# Designing a nanobody against a bacterial antibiotic biosynthesis monooxygenase

The target was a bacterial antibiotic biosynthesis monooxygenase: MIIISACIDTEPGTVEAMTDAITTMMKASEAEEGCYSYVFSIEVGNPTNIRIFERWEDEAALKAHFKTPHMAAFQAAMAEHPPKGMDLKVFDVTGEIPMPDVS

The starting nanobody, numbered sequentially rather than by an antibody scheme: EVQLQESGGGLVQAGGSLRLSCAASGSTSSIYLTGWYRQAPGKQREVVAVITSEGITFYVDSVKGRFTISRDNAKNTVYLQMNSLKPEDTAVYYCNVNYPYNFWRSEWGKGTLVTVSS

Computed backbone of the complex, before any changes:
């Protein structure tokens, strides 16, 4: 199972300008085979920072995601509104575990 | 590093056609997405069409059915065939490339002017 944790640091006004592109990207990605979660969020107290969480069945599902028209459209929108920075981490995880005993 | 050279711009009458070329050189095997963007005087740069390394395409609605993006891997060149041109297509056209997993990193060409007269 693949987890992606990313953030995009944006210029003021970019989040507003990209809302339709982001909404379209999330809806289309959630409909993909092997997509378990695809969420963009605004960081509390830092409204120009977009946090992205994705969960994919496997590498094949993630590779297919990068070949979709909605991914190409989203990256084109990013070129119109270039971010100040982006960090993306990919994790290969074996599964969900119960909350560990923290007492 | 990738360098981009646009060509094929010029003056054309409305209803006419042009073919733009974007030749890429350098480390071209890492390119994920190549696109054509345009900027009319006093306006923001906007997407026209994009093509992935696998051949997946996207077009802005205003050019669908009139413009075709294509690629020649042997020449490392992406083309924009522009048919049924309108005066509102007048702009400087720029080529851009993006990389996988590094979306903020892109390379721009210097642009080629397209003028469509009525």
């Amino acid at each position: 199972m693949i987890i992606i944790s990313a953030c995009i640091d944006t210029e003021p006004g970019t989040v507003e300008a990209m809302t339709d592109a982001i909404t379209t990207m999330m809806k289309a990605s959630e409909a993909e085979e092997g997509c378990y979660s695809y969420v963009f969020s605004i960081e509390v107290g830092n409204p120009t920072n977009i946090r992205i969480f994705e969960r994919w069945e496997d590498e094949a599902a993630l590779k297919a995601h990068f070949k979709t028209p909605h991914m190409a459209a989203f990256q084109a929108a990013m070129a119109e509104h270039p971010p100040k920075g982006m960090d993306l981490k990919v994790f290969d995880v074996t599964g969900e575990i119960p909350m560990p005993d923290v007492s | 590093e990738v360098q981009l050279q646009e060509s094929g711009g010029g003056l054309v009458q409305a209803g006419g056609s042009l073919r733009l070329s974007c030749a890429a050189s350098g480390s071209t095997s890492s390119i994920y997405l190549t696109g054509w963007y345009r900027q009319a005087p006093g306006k923001q740069r906007e997407v026209v069409a994009v093509i992935t390394s696998e051949g997946i395409t996207f077009y802005v609605d205003s050019v669908k059915g009139r413009f075709t993006i294509s690629r020649d891997n042997a020449k490392n060149t992406v083309y924009l065939q522009m048919n049924s041109l309108k005066p509102e297509d007048t702009a400087v056209y720029y080529c851009n490339v993006n990389y996988p997993y590094n979306f903020w990193r892109s390379e721009w060409g210097k642009g080629t002017l397209v003028t469509v007269s009525s």

All structures, and each change's effect on binding, were computed rather than measured.

1. The first round tried Y99T, and predicted binding was weaker. Tyr99, in the nanobody's CDR3 loop, had only grazed target Gln75, yet with threonine there the nanobody could not be placed reliably. So slight a contact does not explain the result, though the ring may have helped shape the loop. The starting design remained the running best.

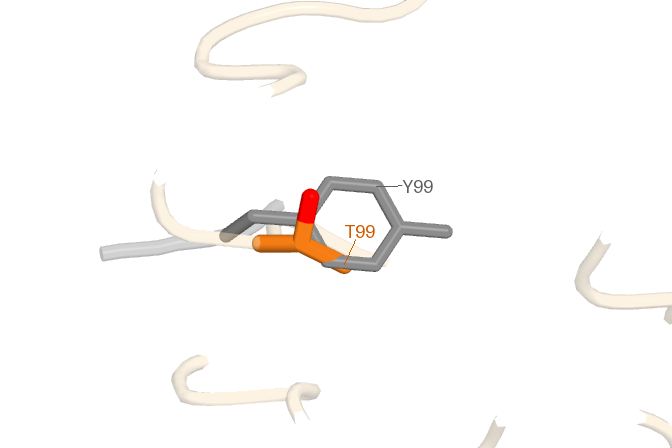
Y99T overlaid on the earlier pose, with the old side chain gray and the new one orange; target residues, blue in other close-ups, are too distant to appear. The close-ups each come from a single predicted structure, whose polar contacts are dashed; the text goes by what most predictions agree on, which may be fewer bonds.

2. With F103H, also in CDR3, computed binding went down. Phe103 had rested against target Gln75, Met78 and Met86, while the histidine variant found no dependable binding position. A smaller, more polar ring probably suited the greasy methionines less well, and the change was dropped.

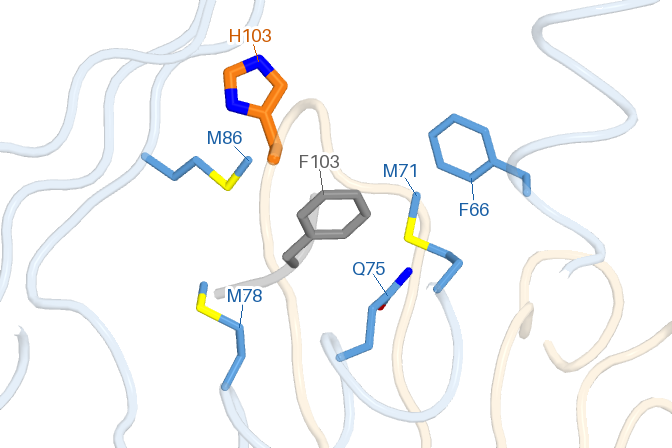
F103H overlaid on the earlier pose, near target Gln75, Met78 and Met86.

3. S53T and F58L came together in CDR2, and predicted affinity rose. Neither serine nor threonine at 53 kept a lasting contact with the target. Phe58 had touched target Ala73, whereas Leu58 reached Ala72 as well. Leucine may have fitted these small helix residues more easily, but neither change was tested alone. Both entered the running best.

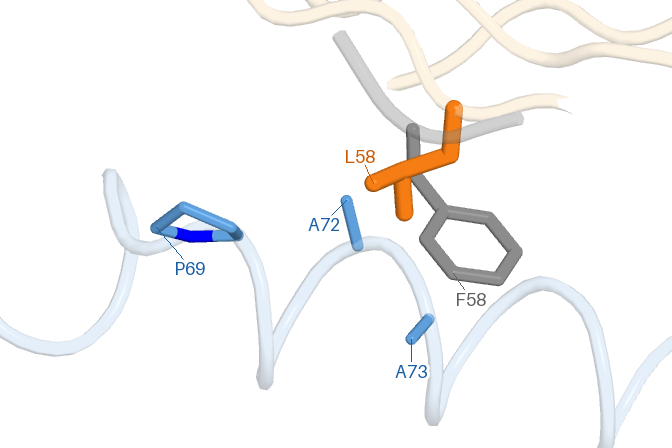
F58L beside target Pro69, Ala72 and Ala73.

4. L33F, in CDR1, was predicted to be harmful. Leu33 had sat against target Ala72 and Gln75, and the phenylalanine variant gave no convincing complex. A larger, rigid ring may have been hard to fit so close to the helix. Leucine stayed.

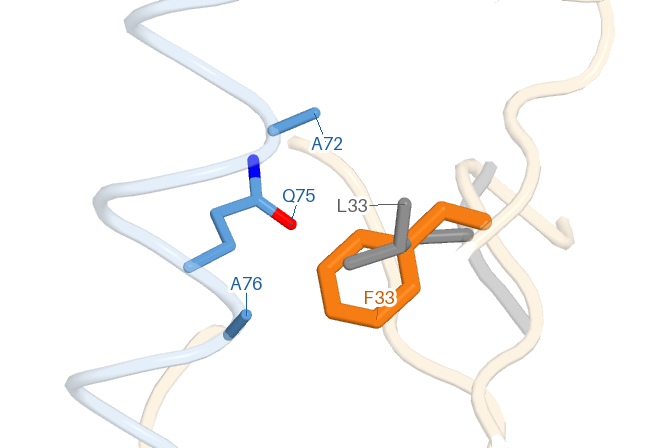
L33F beside target Ala72, Gln75 and Ala76.

5. W104F left computed binding about the same. Trp104, in CDR3, had leaned on target Pro83 and Met86. Phenylalanine lay along Pro83, Lys84 and Gly85 instead, while the nanobody's Phe103 lost touch with target Met78. The gains and losses seemed to cancel, and the change was not kept.

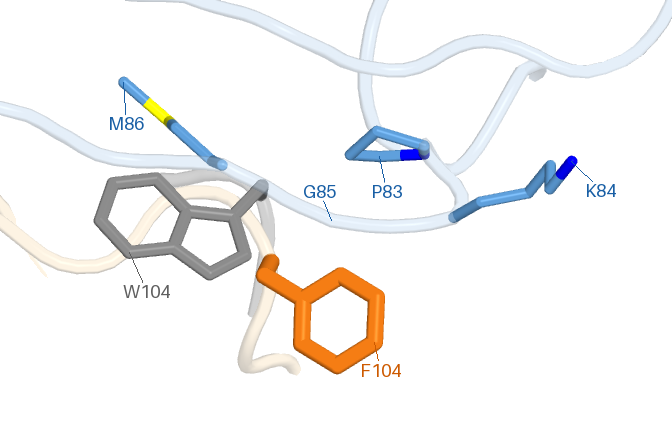
W104F with target Pro83, Lys84, Gly85 and Met86.

6. At the same position, W104V made predicted binding far stronger. Valine gave up target Pro83 and settled against Gly85 and Met86. Over in CDR1, Tyr32 gained packing and a hydrogen bond with target Ala72, the bond going to its backbone, and Leu33 reached target Ala76. Since phenylalanine had brought no gain, a compact side chain may have let the nanobody sit closer than either aromatic allowed. This became the running best.

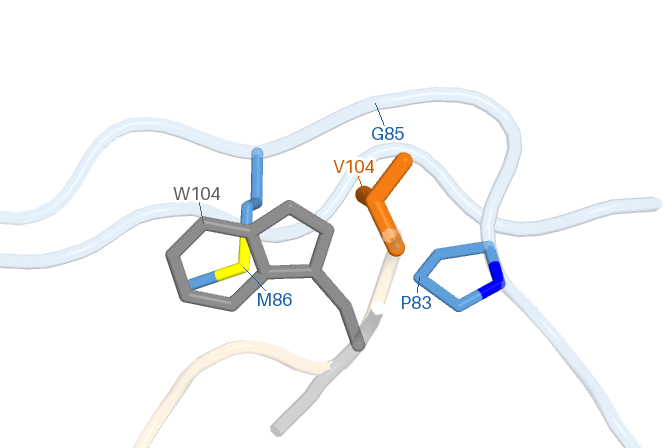
W104V with target Pro83, Gly85 and Met86.

7. This round paired V50W in CDR2 with Y101H in CDR3, and predicted affinity fell sharply. Val50 had touched target Ala76. Tyr101, by now deeply engaged, had nestled among target Ile4, Glu54, Phe66, Met71 and Leu88. It also hydrogen-bonded to target Tyr38, Glu54 and His65, and through its backbone to Gln75. The variant had no trustworthy placement. Tryptophan may have crowded the helix, or histidine may have fallen short of tyrosine's partners, but the pairing left the cause open. Both were discarded.

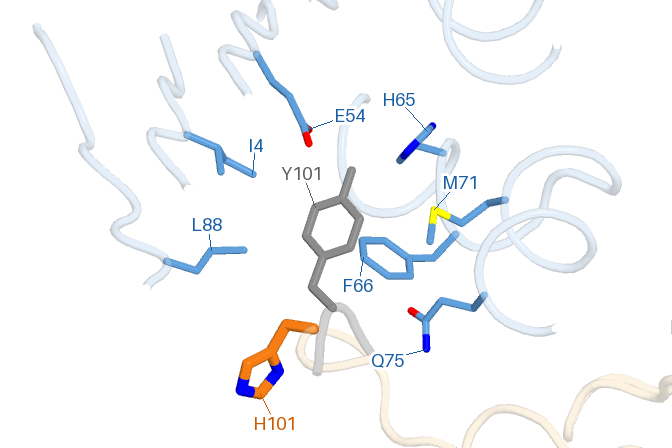
Y101H overlaid on the earlier pose, among target residues including Glu54, His65 and Phe66.

8. The N102S variant was expected to be a much weaker binder. Asn102, in CDR3, had only brushed target Gln75 and Met86, and serine held no steady contact. The larger losses were nearby: the nanobody's Asn98 and Tyr99 lost their hydrogen bonds to target Gln75, and Tyr101 lost its bond to target Tyr38, although Val104 picked up target Pro83. Asparagine probably helped hold the loop in shape, and it was retained.

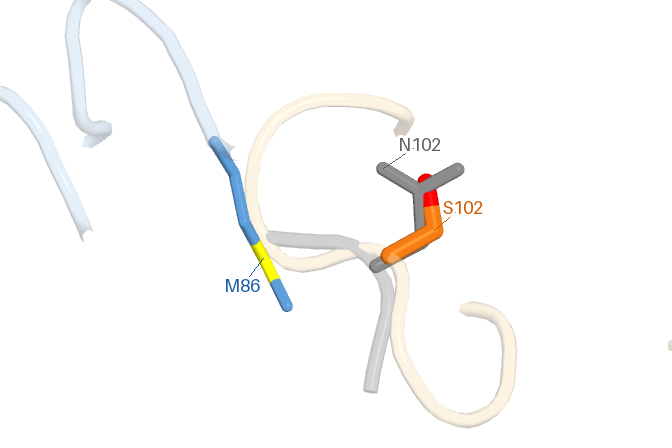
N102S near target Met86.

9. Computed binding went down with Y101V. Of tyrosine's broad network, valine kept only the packing against target Phe66. The nanobody's Tyr99 lost its backbone bond to target Gln75, Asn98 shifted its bond to that residue's backbone, and Ile56 let go of target Lys67. Short and without a hydroxyl, valine presumably could neither fill the pocket nor satisfy its polar groups. The running best kept tyrosine.

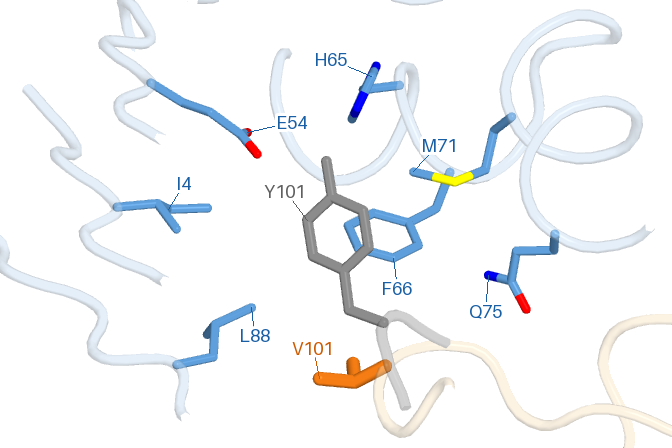
Y101V among target Ile4, Glu54, His65, Phe66, Met71, Gln75 and Leu88.

10. Y32M, in CDR1, weakened predicted binding. Tyr32 had hydrogen-bonded to the backbones of target Phe66 and Ala72 while lying against both residues and Gln75. Methionine still touched Phe66 and Gln75 but made neither bond. The nanobody's Leu33, Tyr37 and Val50 also lost their hold on target Ala76, though Val47 gained contact there and Val104 reached target Pro83. The tyrosine hydroxyl likely helped align the nanobody on the helix, and the change was set aside.

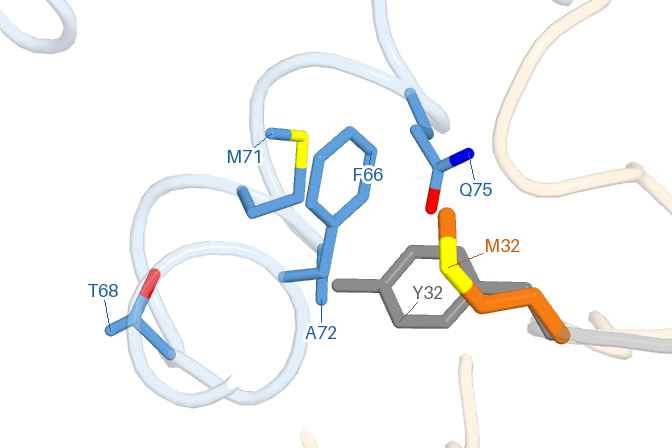
Y32M near target Phe66, Ala72 and Gln75.

11. F103E was predicted to be very harmful. In the running best, Phe103 was surrounded by target Ile8, Phe74, Gln75, Met78, Pro83 and Met86. With glutamate, no reliable complex emerged. Burying a negative charge in this mostly hydrophobic patch would be costly, which fits the earlier setback with polar histidine. Phenylalanine stayed.

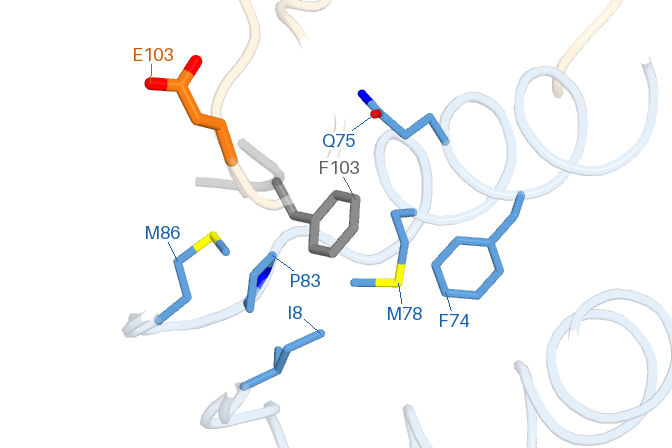
F103E overlaid on the earlier pose, among target Ile8, Phe74, Gln75, Met78, Pro83 and Met86.

12. Back in CDR2, L58H raised predicted affinity. Leu58 had by then been touching target Pro69, Ala72 and Ala73, and histidine kept only Ala73. The nanobody's Ile56 also lost target Thr68, but its own Glu54 formed a salt bridge with target Lys67. A small loop shift favoring that charge pair may have outweighed the lost packing, suggesting that leucine's wider contact was not essential. His58 joined the running best.

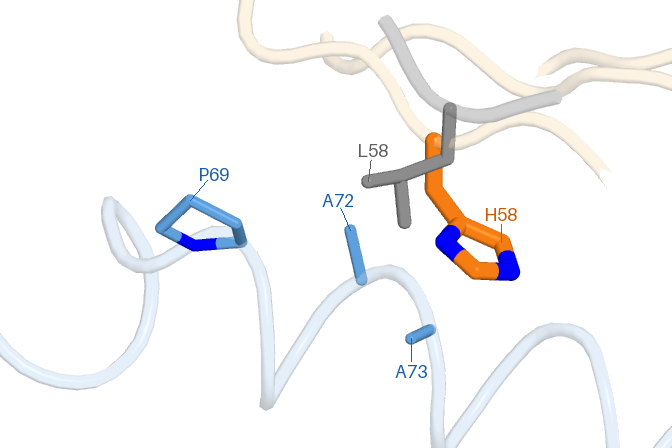
L58H beside target Pro69, Ala72 and Ala73.

13. N102D was predicted to be harmless, with no clear gain. Aspartate skimmed target Gln75 and Met86 just as asparagine had. The two are similar in size and shape, so aspartate may have supported CDR3 in a way that the shorter serine could not. The running best was unchanged.

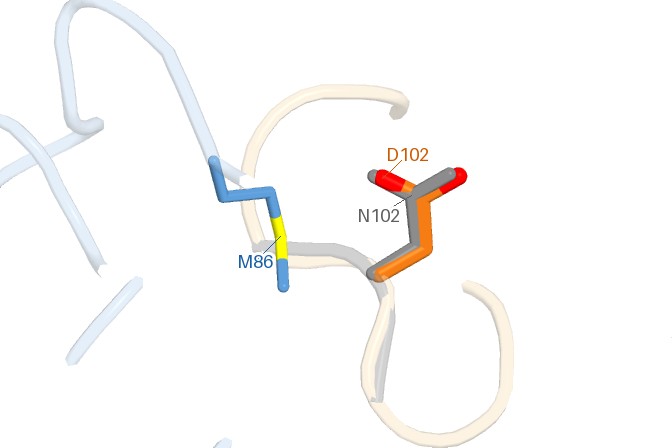
N102D near target Met86.

14. Combining N102D with R105N left predicted affinity about level. Asp102 again made only glancing contact with target Gln75 and Met86, and neither arginine nor asparagine at CDR3 position 105 engaged the target consistently. Charge at these positions seemed to matter little, and neither change was carried forward.

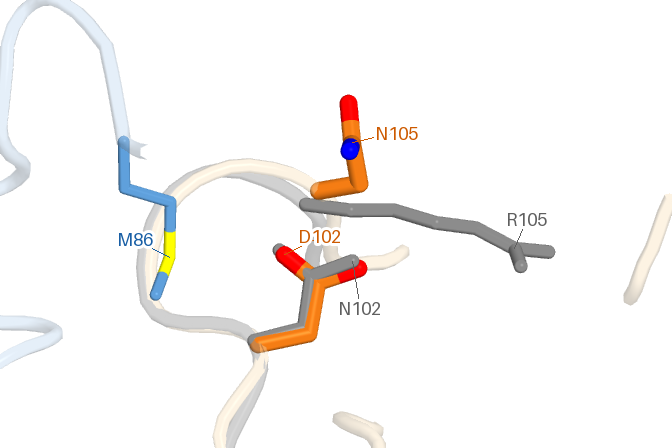
N102D and R105N, with target Met86.

15. When Y101H was paired with F103M, computed binding dropped steeply. His101 kept none of tyrosine's contacts. Met103 still touched target Phe74, Gln75 and Met86, but not Ile8, Met78 or Pro83. The nanobody's Val104 gained target Pro83, while Tyr32, Leu33 and Asn98 lost interactions with target Ala72, Ala76 and Gln75, respectively. Loosening these neighboring anchors probably unsettled the wider interface, though their shares could not be separated. Both changes were dropped.

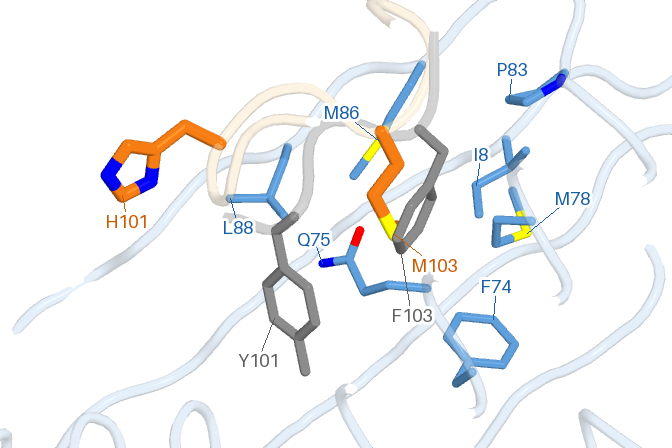
F103M and Y101H, with target residues including Phe74, Gln75, Met78 and Met86.

16. T57I, in CDR2, made little difference to predicted binding. Thr57 had been at the edge of contact with target Pro69, and isoleucine found no steady partner. The added hydrophobic surface apparently had nothing to cover, so threonine stayed.

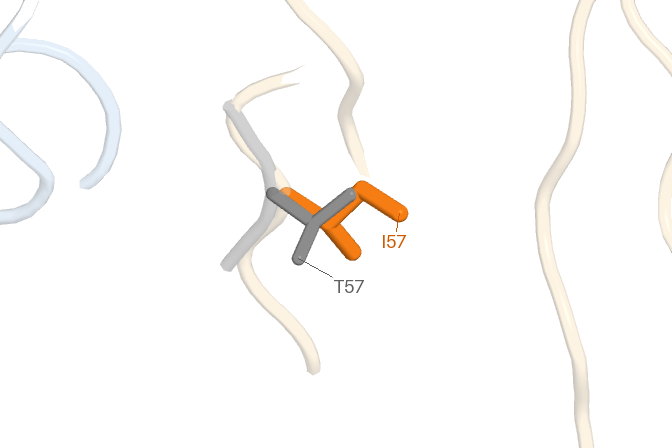
T57I, with no target residue close enough to be drawn.

The best design overall came from round 12 and differed from the start by S53T, F58H and W104V. Its predicted binding was far stronger than the starting nanobody's, and its interface was modelled with confidence.

Its sequence: EVQLQESGGGLVQAGGSLRLSCAASGSTSSIYLTGWYRQAPGKQREVVAVITTEGITHYVDSVKGRFTISRDNAKNTVYLQMNSLKPEDTAVYYCNVNYPYNFVRSEWGKGTLVTVSS

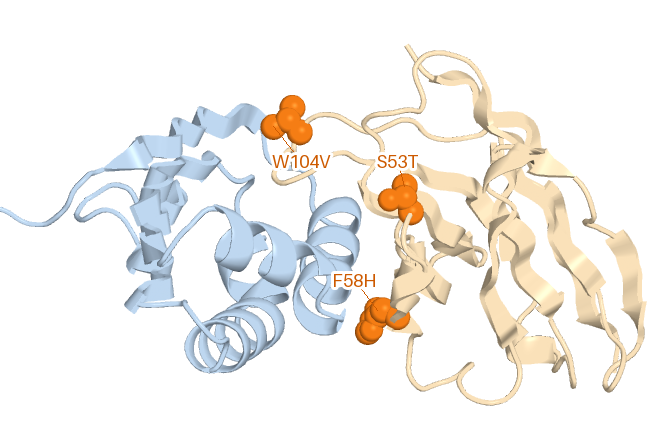
The final complex, with the target pale blue, the nanobody pale orange and the side chains that differ from the start as orange spheres.

Against this target, the predictions favor a binder anchored by aromatic residues in CDR3. Tyrosine at 101 supplies a ring for the pocket around target Phe66 and a hydroxyl for target Tyr38, Glu54 and His65. Phenylalanine at 103 covers the hydrophobic patch around target Phe74, Met78 and Met86. Beside these anchors, the predictions prefer asparagine or aspartate at 102 and a compact valine at 104.

Along the target's helical face, they favor a hydrogen-bonding tyrosine at 32, leucine at 33 and histidine at 58, with the nanobody's Glu54 paired to target Lys67. Positions 57 and 105 tolerated the changes tried. The predictions argue against shortening 101, placing polar or charged groups at 103, using serine at 102 or methionine at 32, and putting aromatic bulk at 33 or 104.